Mutating a minibinder against a LysM domain-containing protein

The target is a LysM domain-containing protein from Eubacteriales.

Target sequence: MNFQEYRCRNYVIGNGDTLYSISREYNVPLPLILRLNPFVDIYNLQVGDEICIPVIEGASQDQVSEYVVAEGDSVQTVLDKYAIDMEDLIRNNSLSAMMLLPGIKLNIPNNND

Starting binder sequence: SLSSFDRFVLAFFLAQALKEGDEEMIRKLRKMVEPEDMADVRYRARNWPRFKRNYADNYDKLRKRLEELIAAQ

The two are predicted to dock like this:
């Protein structure tokens, strides 16, 4: 376990949620969720229950990574590297950034199915 | 209003039209491109060989969307 400070994000349980699905969605180890929510009855989660989801500063469900464009890149090399659609990349970046000049920072959406 | 993807497509092909001197396409697309995007269009046209190369593998997808946008006018 690293020593990076965690922030507690309040999460309201919705229909069909499980701690496993939340662990996967937020990319947080399930044991950590359980440790931070010791009073949660995992076999009796109810819609409207509130839990703490530990997040590392800057991490969230709409996570955006940065990639510095390298010499020789094209849009396709970036799409392949991150397994994303061109539309999603364009939606998250300015027209200027999408010139793909070497050294430009691109926002890389983390797009889960 | 236009999506970010549609704005990108219009700017892409207006820059191409400017670089190639395609006056018919310039006339069509200039009406469709938002005024705030024109600085980016001009920059793309000045750097067209690199910009074209960076999107070469996706050109057909961009072209298809352009044709849909024009047909919707």
């Amino acid at each position: 376990m690293n020593f990076q400070e965690y922030r507690c994000r309040n999460y309201v349980i919705g229909n069909g949620d499980t701690l496993y699905s939340i662990s996967r969605e937020y990319n947080v180890p399930l044991p950590l969720i359980l440790r931070l929510n010791p009073f949660v009855d995992i076999y009796n989660l109810q819609v409207g229950d509130e839990i703490c989801i530990p997040v590392i500063e800057g991490a969230s469900q709409d996570q955006v990574s940065e990639y510095v464009v390298a010499e020789g890149d094209s849009v396709q090399t970036v799409l392949d590297k991150y397994a994303i659609d061109m539309e999603d990349l364009i939606r998250n970046n300015s027209l200027s950034a999408m010139m793909l000049l070497p050294g430009i920072k691109l926002n890389i959406p983390n797009n889960n199915d | 209003s236009l999506s970010s993807f549609d704005r990108f497509v219009l700017a892409f092909f207006l820059a191409q039209a400017l670089k190639e001197g395609d006056e018919e396409m310039i006339r069509k697309l200039r009406k469709m491109v938002e005024p705030e995007d024109m600085a980016d269009v001009r920059y793309r046209a000045r750097n067209w060989p690199r910009f074209k190369r960076n999107y070469a593998d996706n050109y057909d997808k961009l072209r298809k969307r352009l044709e849909e946008l024009i047909a919707a006018q």

Every structure and outcome described here comes from computed predictions rather than laboratory measurements.

Q: The first step makes F51T in the binder's third helix. How does it compare with the parent sequence, the best design so far?

A: Predicted binding is about the same, and the mutation is not kept. Binder F51 rests against target M99, which the smaller threonine only grazes, and binder R44 stops packing against target L95. The aromatic ring therefore seems dispensable.

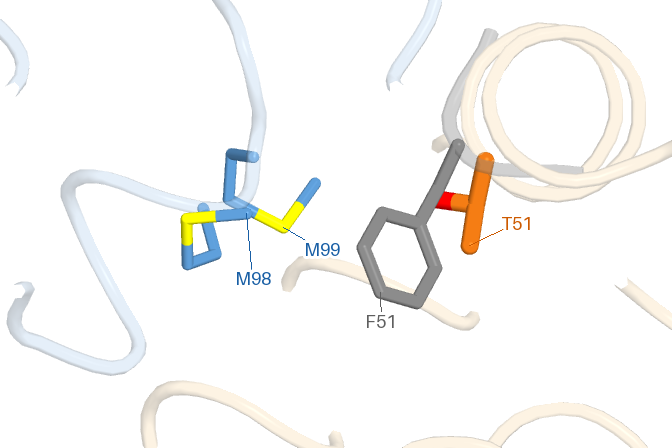
F51T near target M98 and M99, with the old side chain in gray, the new one in orange and target residues in blue. Here and below, any dashes link polar atoms that lie close in one sampled model; the text follows the consensus of the predictions, so the two can differ.

Q: What does F5N, in the binder's first helix, do?

A: It is predicted to destabilize the complex greatly, so F5 stays. The phenylalanine lies against M86, E87 and I90 on a target helix, whereas the asparagine variant cannot be placed reliably. A small polar amide is probably a poor substitute for a ring that covers methionine and isoleucine side chains.

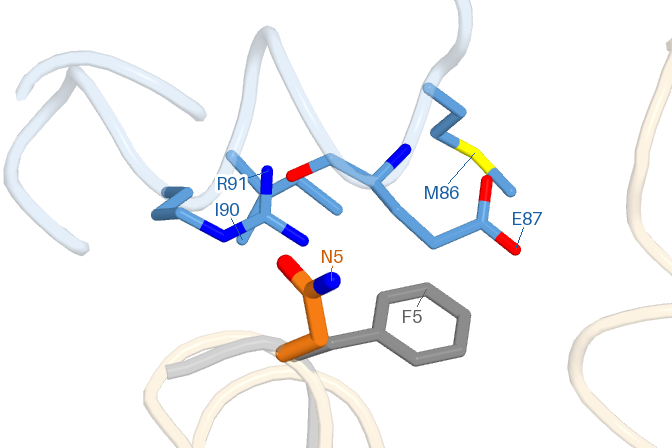
F5N laid onto the parent's pose, with target M86, E87, I90 and R91.

Q: One turn along the same helix, F8Y adds a hydroxyl to a ring. What follows?

A: The variant is predicted to bind much more weakly and is discarded. Binder F8 sits among target I90, L95 and M98, all nonpolar. Burying a hydroxyl there without a hydrogen-bond partner could be costly, though the tyrosine variant yields no dependable model in which to check this.

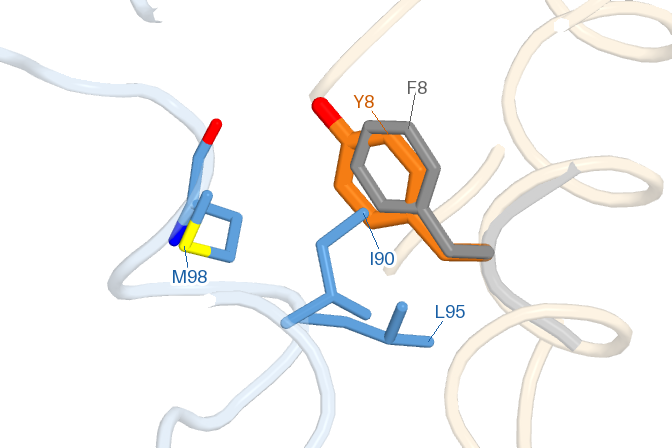
F8Y laid onto the parent's pose, with target I90, L95 and M98.

Q: N58D turns an amide into a carboxylate in the binder's third helix. How does it fare?

A: It is predicted to destabilize the complex and is dropped. Both side chains touch target V75 and M86, but only asparagine makes a hydrogen bond to target Q76. The cost could come from losing that bond or from placing a charge beside nonpolar residues.

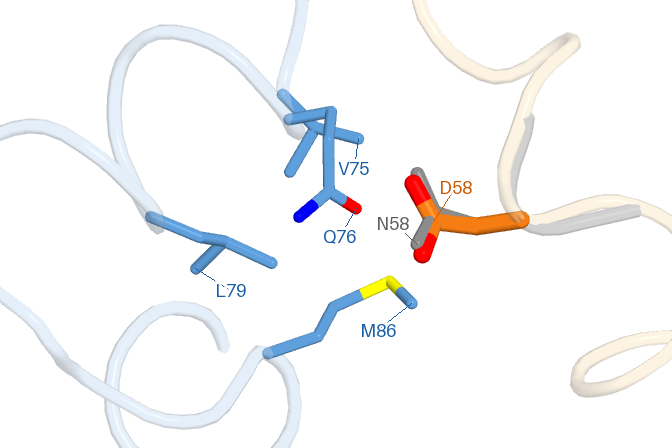
N58D with target V75, Q76, L79 and M86, the parent overlaid on the variant's pose.

Q: What happens when F8M puts a flexible nonpolar chain into the binder's first helix?

A: The design is predicted to bind more weakly, and F8 remains. Methionine still meets target I90 and L95 but misses M98. Elsewhere, binder D40 gains contact with target M99, while binder R44 and Y55 lose their packing against target L95 and L100, respectively. Nonpolar character alone seems insufficient here, and the ring's shape probably matters too.

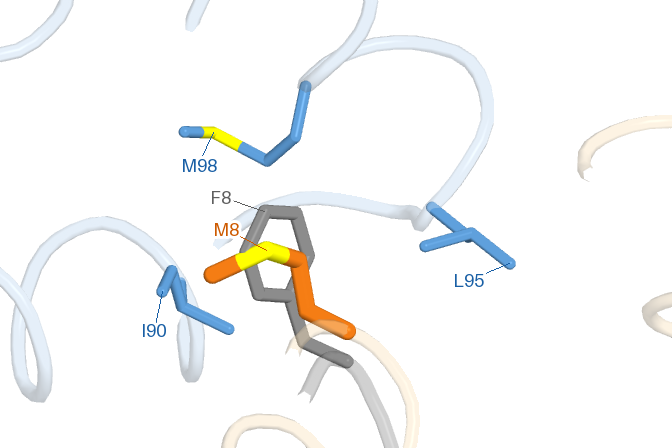
F8M beside target I90, L95 and M98.

Q: R44M removes a positive charge from the binder's third helix. What is the result?

A: The mutation is predicted to stabilize the complex and enters the parent sequence. Arginine touches target L95 and M99 and donates a hydrogen bond to the L95 backbone, while methionine keeps only the packing against L95. The binder shifts, bringing its N47 against target M99 and separating its F8, D37 and Y55 from target M98, L95 and L100, respectively. These losses do not explain a gain, but an uncharged chain may suit this greasy patch because arginine pays heavily to shed its water.

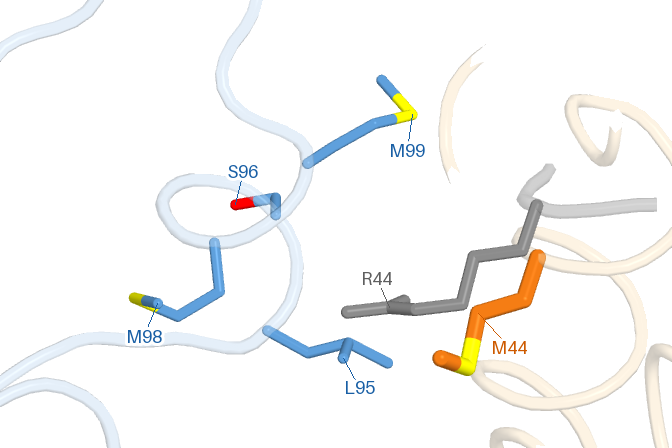
R44M beside target L95, S96, M98 and M99.

Q: With R44M in place, N58A shortens a third-helix side chain to a methyl group. How does the design respond?

A: It is predicted to bind more tightly, so N58A is carried forward too. The asparagine hydrogen-bonds to target Q76 and leans on M86, whereas alanine only brushes those residues and V75. As the binder resettles, its D57 gains a hydrogen bond to target S74 and its K61 leaves target M86. The Q76 bond is evidently expendable, which suggests that charge was the greater problem in N58D.

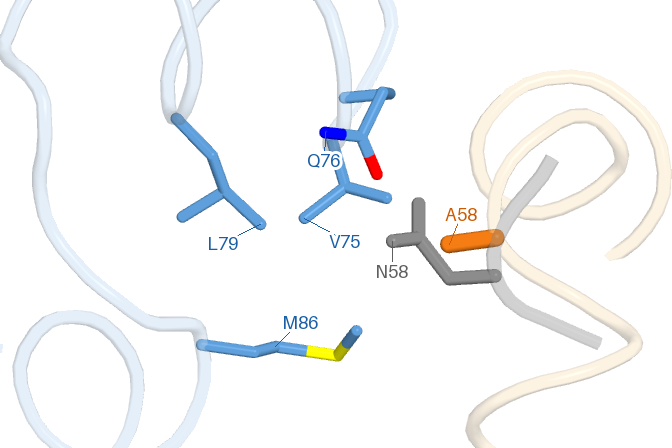
N58A beside target V75, Q76, L79 and M86.

Q: W48E exchanges a large aromatic residue for an acid in the binder's third helix. What is the effect?

A: This variant is predicted to bind more weakly and is set aside. Neither residue contacts the target consistently, yet the binder moves. Its Y43 and F51 leave target L95 and its R50 leaves target M99, while its F8, D37 and M44 reach target M98, L95 and M99, respectively. The effect looks indirect, perhaps because tryptophan supports the binder's own fold.

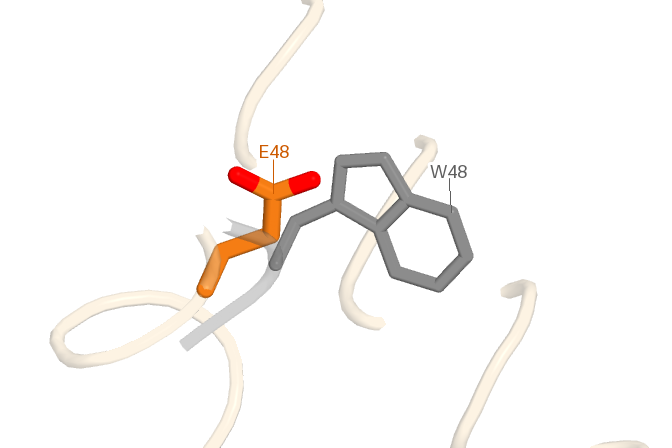
W48E, with no target residue close enough to be drawn.

Q: How does Y55E, further along that helix, compare with the parent sequence?

A: It is predicted to destabilize the complex severely, and Y55 is retained. The tyrosine lies against target V75 and forms a hydrogen bond to the backbone of target M98. No trustworthy arrangement emerges with glutamate, which presumably cannot match the ring's packing or the hydroxyl's bond and brings a charge into nonpolar surroundings.

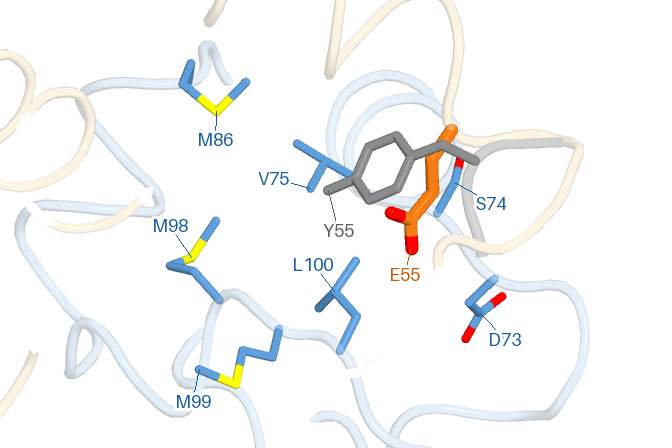
Y55E among target residues including V75, M86, M98, M99 and L100.

Q: What comes of F8D, which places an acid in the binder's first helix?

A: The binder is predicted to bind far more weakly, so the mutation is rejected. In this parent, F8 contacts target I90 and L95, while the aspartate variant's position on the target is uncertain. A short, charged side chain would probably leave these hydrophobic residues poorly covered.

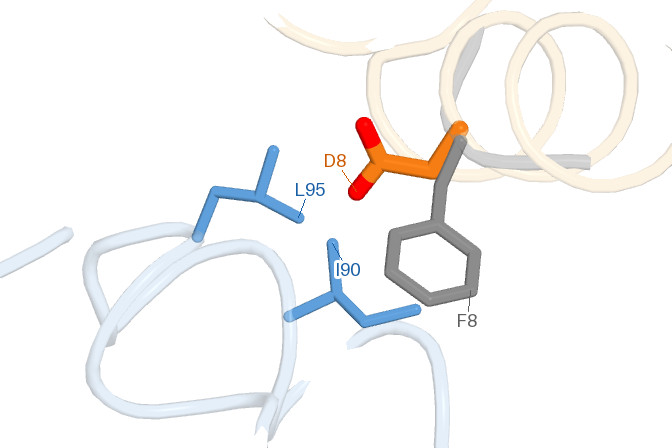
F8D laid onto the parent's pose, with target I90 and L95.

Q: The first-helix mutation F8M now appears in the parent carrying R44M and N58A. What does it do here?

A: It is predicted to destabilize the complex greatly and is again left behind. Where phenylalanine spans target I90 and L95, methionine reaches only I90, and the binder shifts. The penalty is larger than before, showing that a mutation's cost can depend on the rest of the sequence.

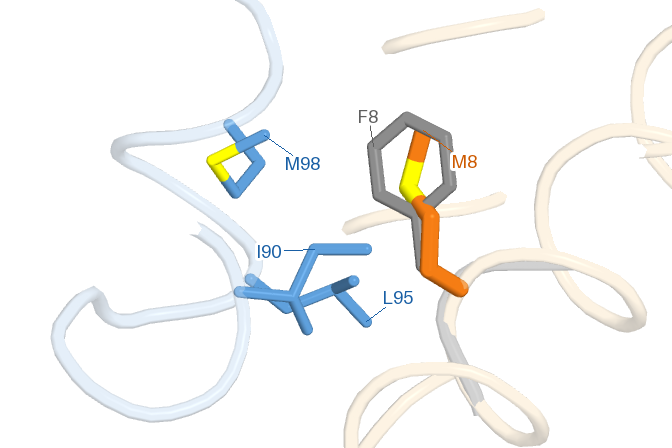
F8M with target I90, L95 and M98, the parent overlaid on the variant's pose.

Q: D40Q swaps an acid for a longer amide early in the binder's third helix. How does this step turn out?

A: The variant is predicted to bind more weakly, leaving D40 in place. Aspartate and glutamine both rest against target L95, so the contacts do not explain the difference. Either charge or length could be involved.

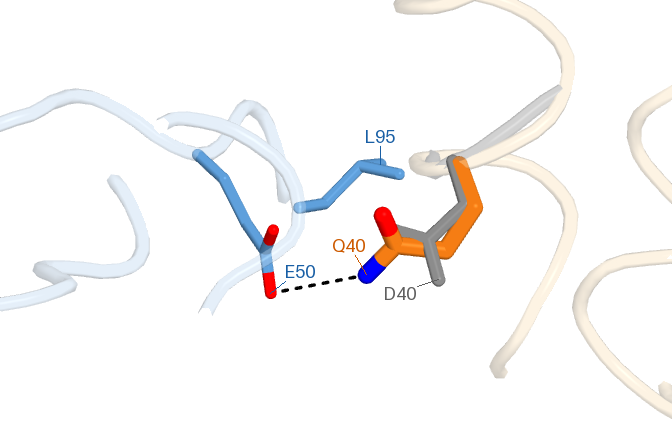
D40Q with target E50 and L95, the parent overlaid on the variant's pose.

Q: What is the effect of D57N, which neutralizes an acid later in the same helix?

A: It is predicted to destabilize the complex and is not adopted. Asparagine keeps the contact with target Q76 but lacks aspartate's hydrogen bond to target S74. Binder A58 and K61 gain contact with target M86, and K61 forms a salt bridge with target E87, yet these additions do not compensate. The carboxylate may be the better hydrogen-bond acceptor for that serine.

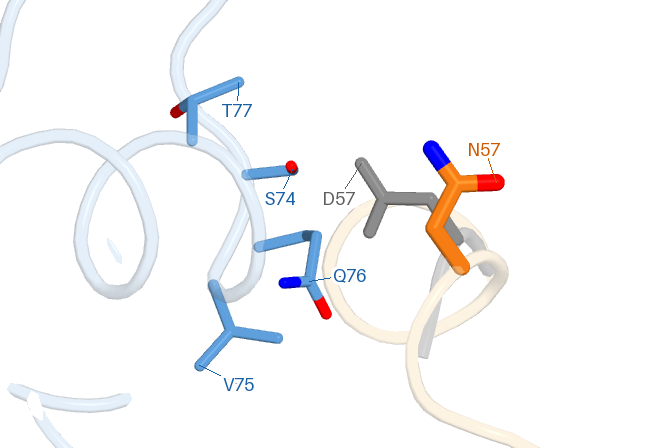
D57N beside target S74, V75, Q76 and T77.

Q: F51P introduces proline into the binder's third helix. What happens?

A: The design is predicted to bind much more weakly, and the parent sequence stands. Binder F51 touches target L95 and M99 at this stage, but the proline variant has no reliable placement. Since threonine was tolerated earlier, loss of the aromatic ring is an unlikely cause. More plausibly, proline distorts the helix because it lacks a backbone amide hydrogen.

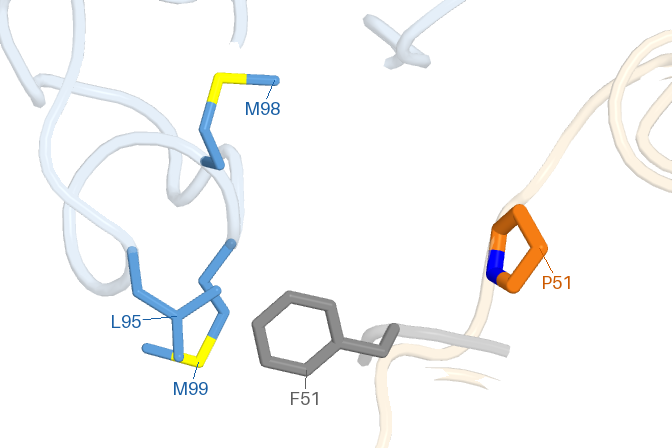
F51P laid onto the parent's pose, with target L95, M98 and M99.

Q: How does N47M, a polar-to-nonpolar mutation in the binder's third helix, fare?

A: It is predicted to destabilize the complex, so N47 stays. Both side chains contact target M99, and binder K61 gains contact with target M86. Nothing in these contacts accounts for the result, a reminder that pairing nonpolar residues does not guarantee a benefit.

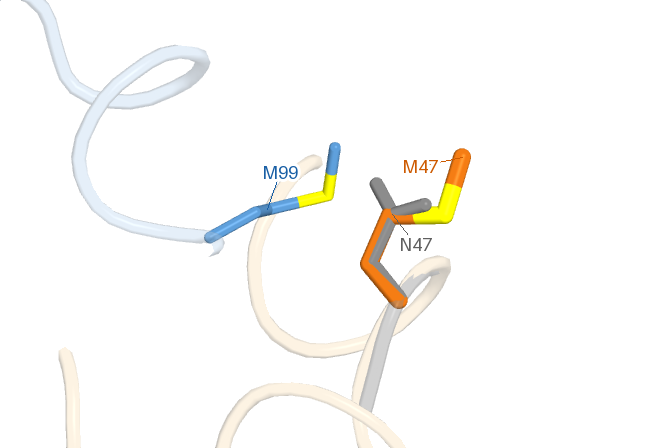
N47M with target M99, the parent overlaid on the variant's pose.

Q: F51V places a small branched side chain in the same helix. What is the outcome?

A: The variant is predicted to bind more tightly, and F51V joins R44M and N58A in the parent sequence. Phenylalanine touches target L95 and M99, while valine touches only M99. The binder shifts so that its F8, D37 and M44 meet target M98, L95 and M99, respectively. In exchange, binder Y43 leaves target L95, binder R50 leaves target M99, and binder D57 loses its bond to target S74. A compact nonpolar residue may let the helix seat better. Similarly sized but polar threonine brought no gain, although it was tried in a different parent.

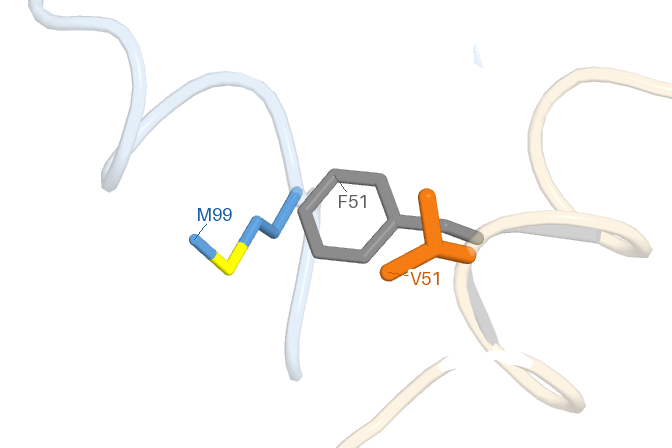
F51V with target M99, the parent overlaid on the variant's pose.

Q: What does D40N, an acid-to-amide mutation in the binder's third helix, do to this parent?

A: It is predicted to destabilize the complex sharply and is discarded. Each residue lies against target L95, so the contacts again offer no explanation. Asparagine is close to aspartate in size, and both amides tried here fare worse, which points to the negative charge as the likely requirement.

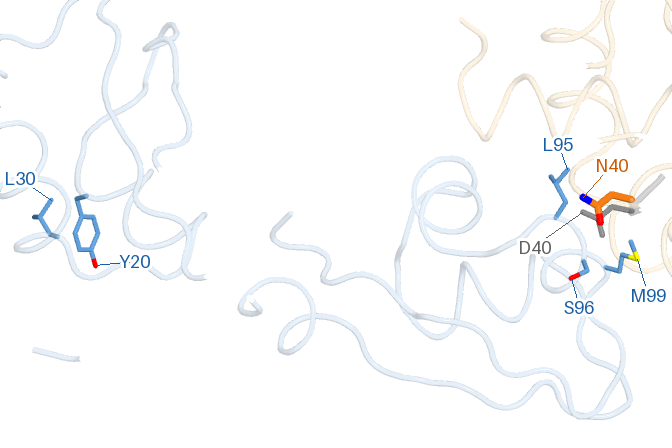
D40N beside target Y20, L30, L95, S96 and M99.

Q: R50A trims a long, charged side chain from the binder's third helix. How does it compare?

A: The predicted stability of the complex is essentially unchanged, and the parent keeps R50. Arginine lies along L101 and P102 in a target loop, whereas alanine makes only glancing contact with L101. That packing apparently contributes little overall.

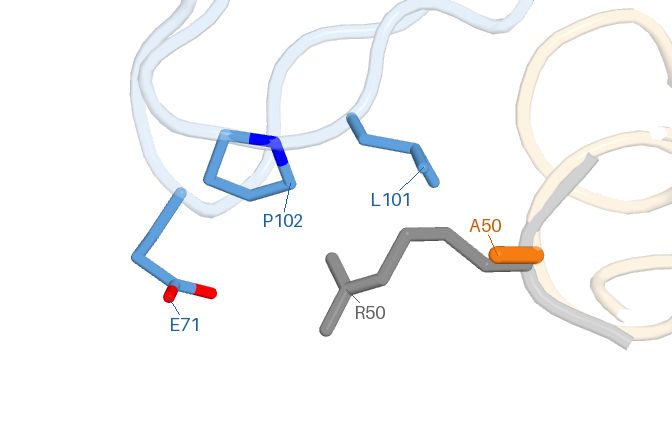
R50A beside target E71, L101 and P102.

Q: What follows from V33A, in a loop of the binder?

A: The variant is predicted to bind about as tightly as its parent and is not carried forward. Neither valine nor alanine makes lasting contact with the target, consistent with a position outside the interface.

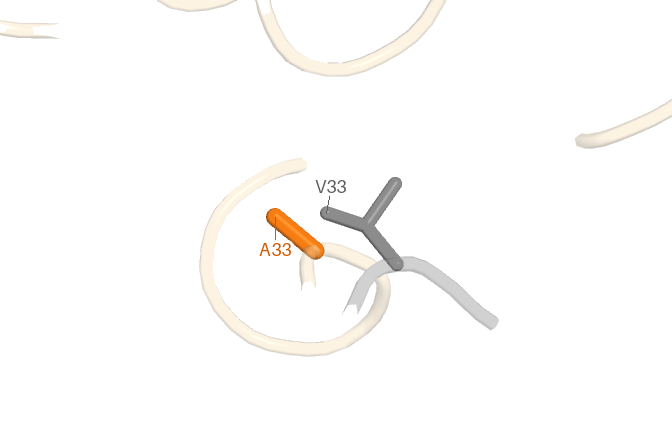
V33A, with no target residue close enough to be drawn.

The best design overall carries R44M, F51V and N58A. It is predicted to bind far more tightly than the starting binder, and its interface is modelled with confidence.

Final binder sequence: SLSSFDRFVLAFFLAQALKEGDEEMIRKLRKMVEPEDMADVRYMARNWPRVKRNYADAYDKLRKRLEELIAAQ

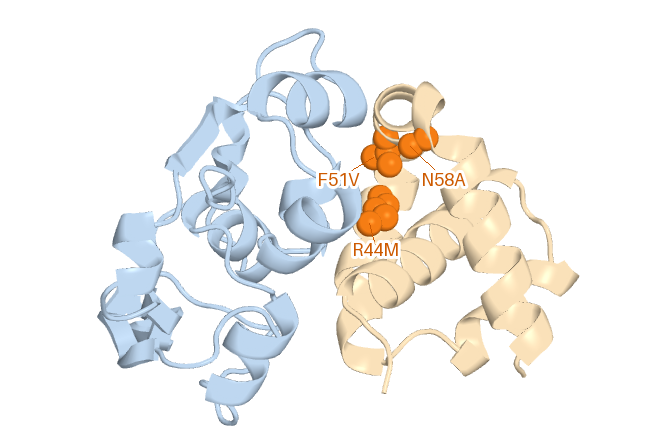
The final complex, with the target in pale blue, the binder in pale orange and side chains that differ from the start as orange spheres.

The predictions favor a binder that covers the target's nonpolar V75, M86, I90, L95, M98 and M99 with well-fitting side chains. Binder F5, F8 and Y55 appear to carry this interface. Phenylalanine is preferred at position 8 over every alternative tried, even tyrosine and methionine, and Y55 combines ring packing with a hydrogen bond to the target backbone. Binder N54 also bonds to that backbone, and binder Y43 to target R24, though neither position is tested by mutation.

Around these anchors, the predictions favor methionine at binder position 44, compact valine at 51 and alanine at 58, even at the price of hydrogen bonds. They also favor keeping the binder's aspartates at 40 and 57, along with N47 and W48, while its R50 and V33 tolerate alanine. The changes to avoid are polar or charged replacements for the aromatic anchors, an acid at 48 or 58, amides at 40 or 57, and proline at 51 within the binding helix.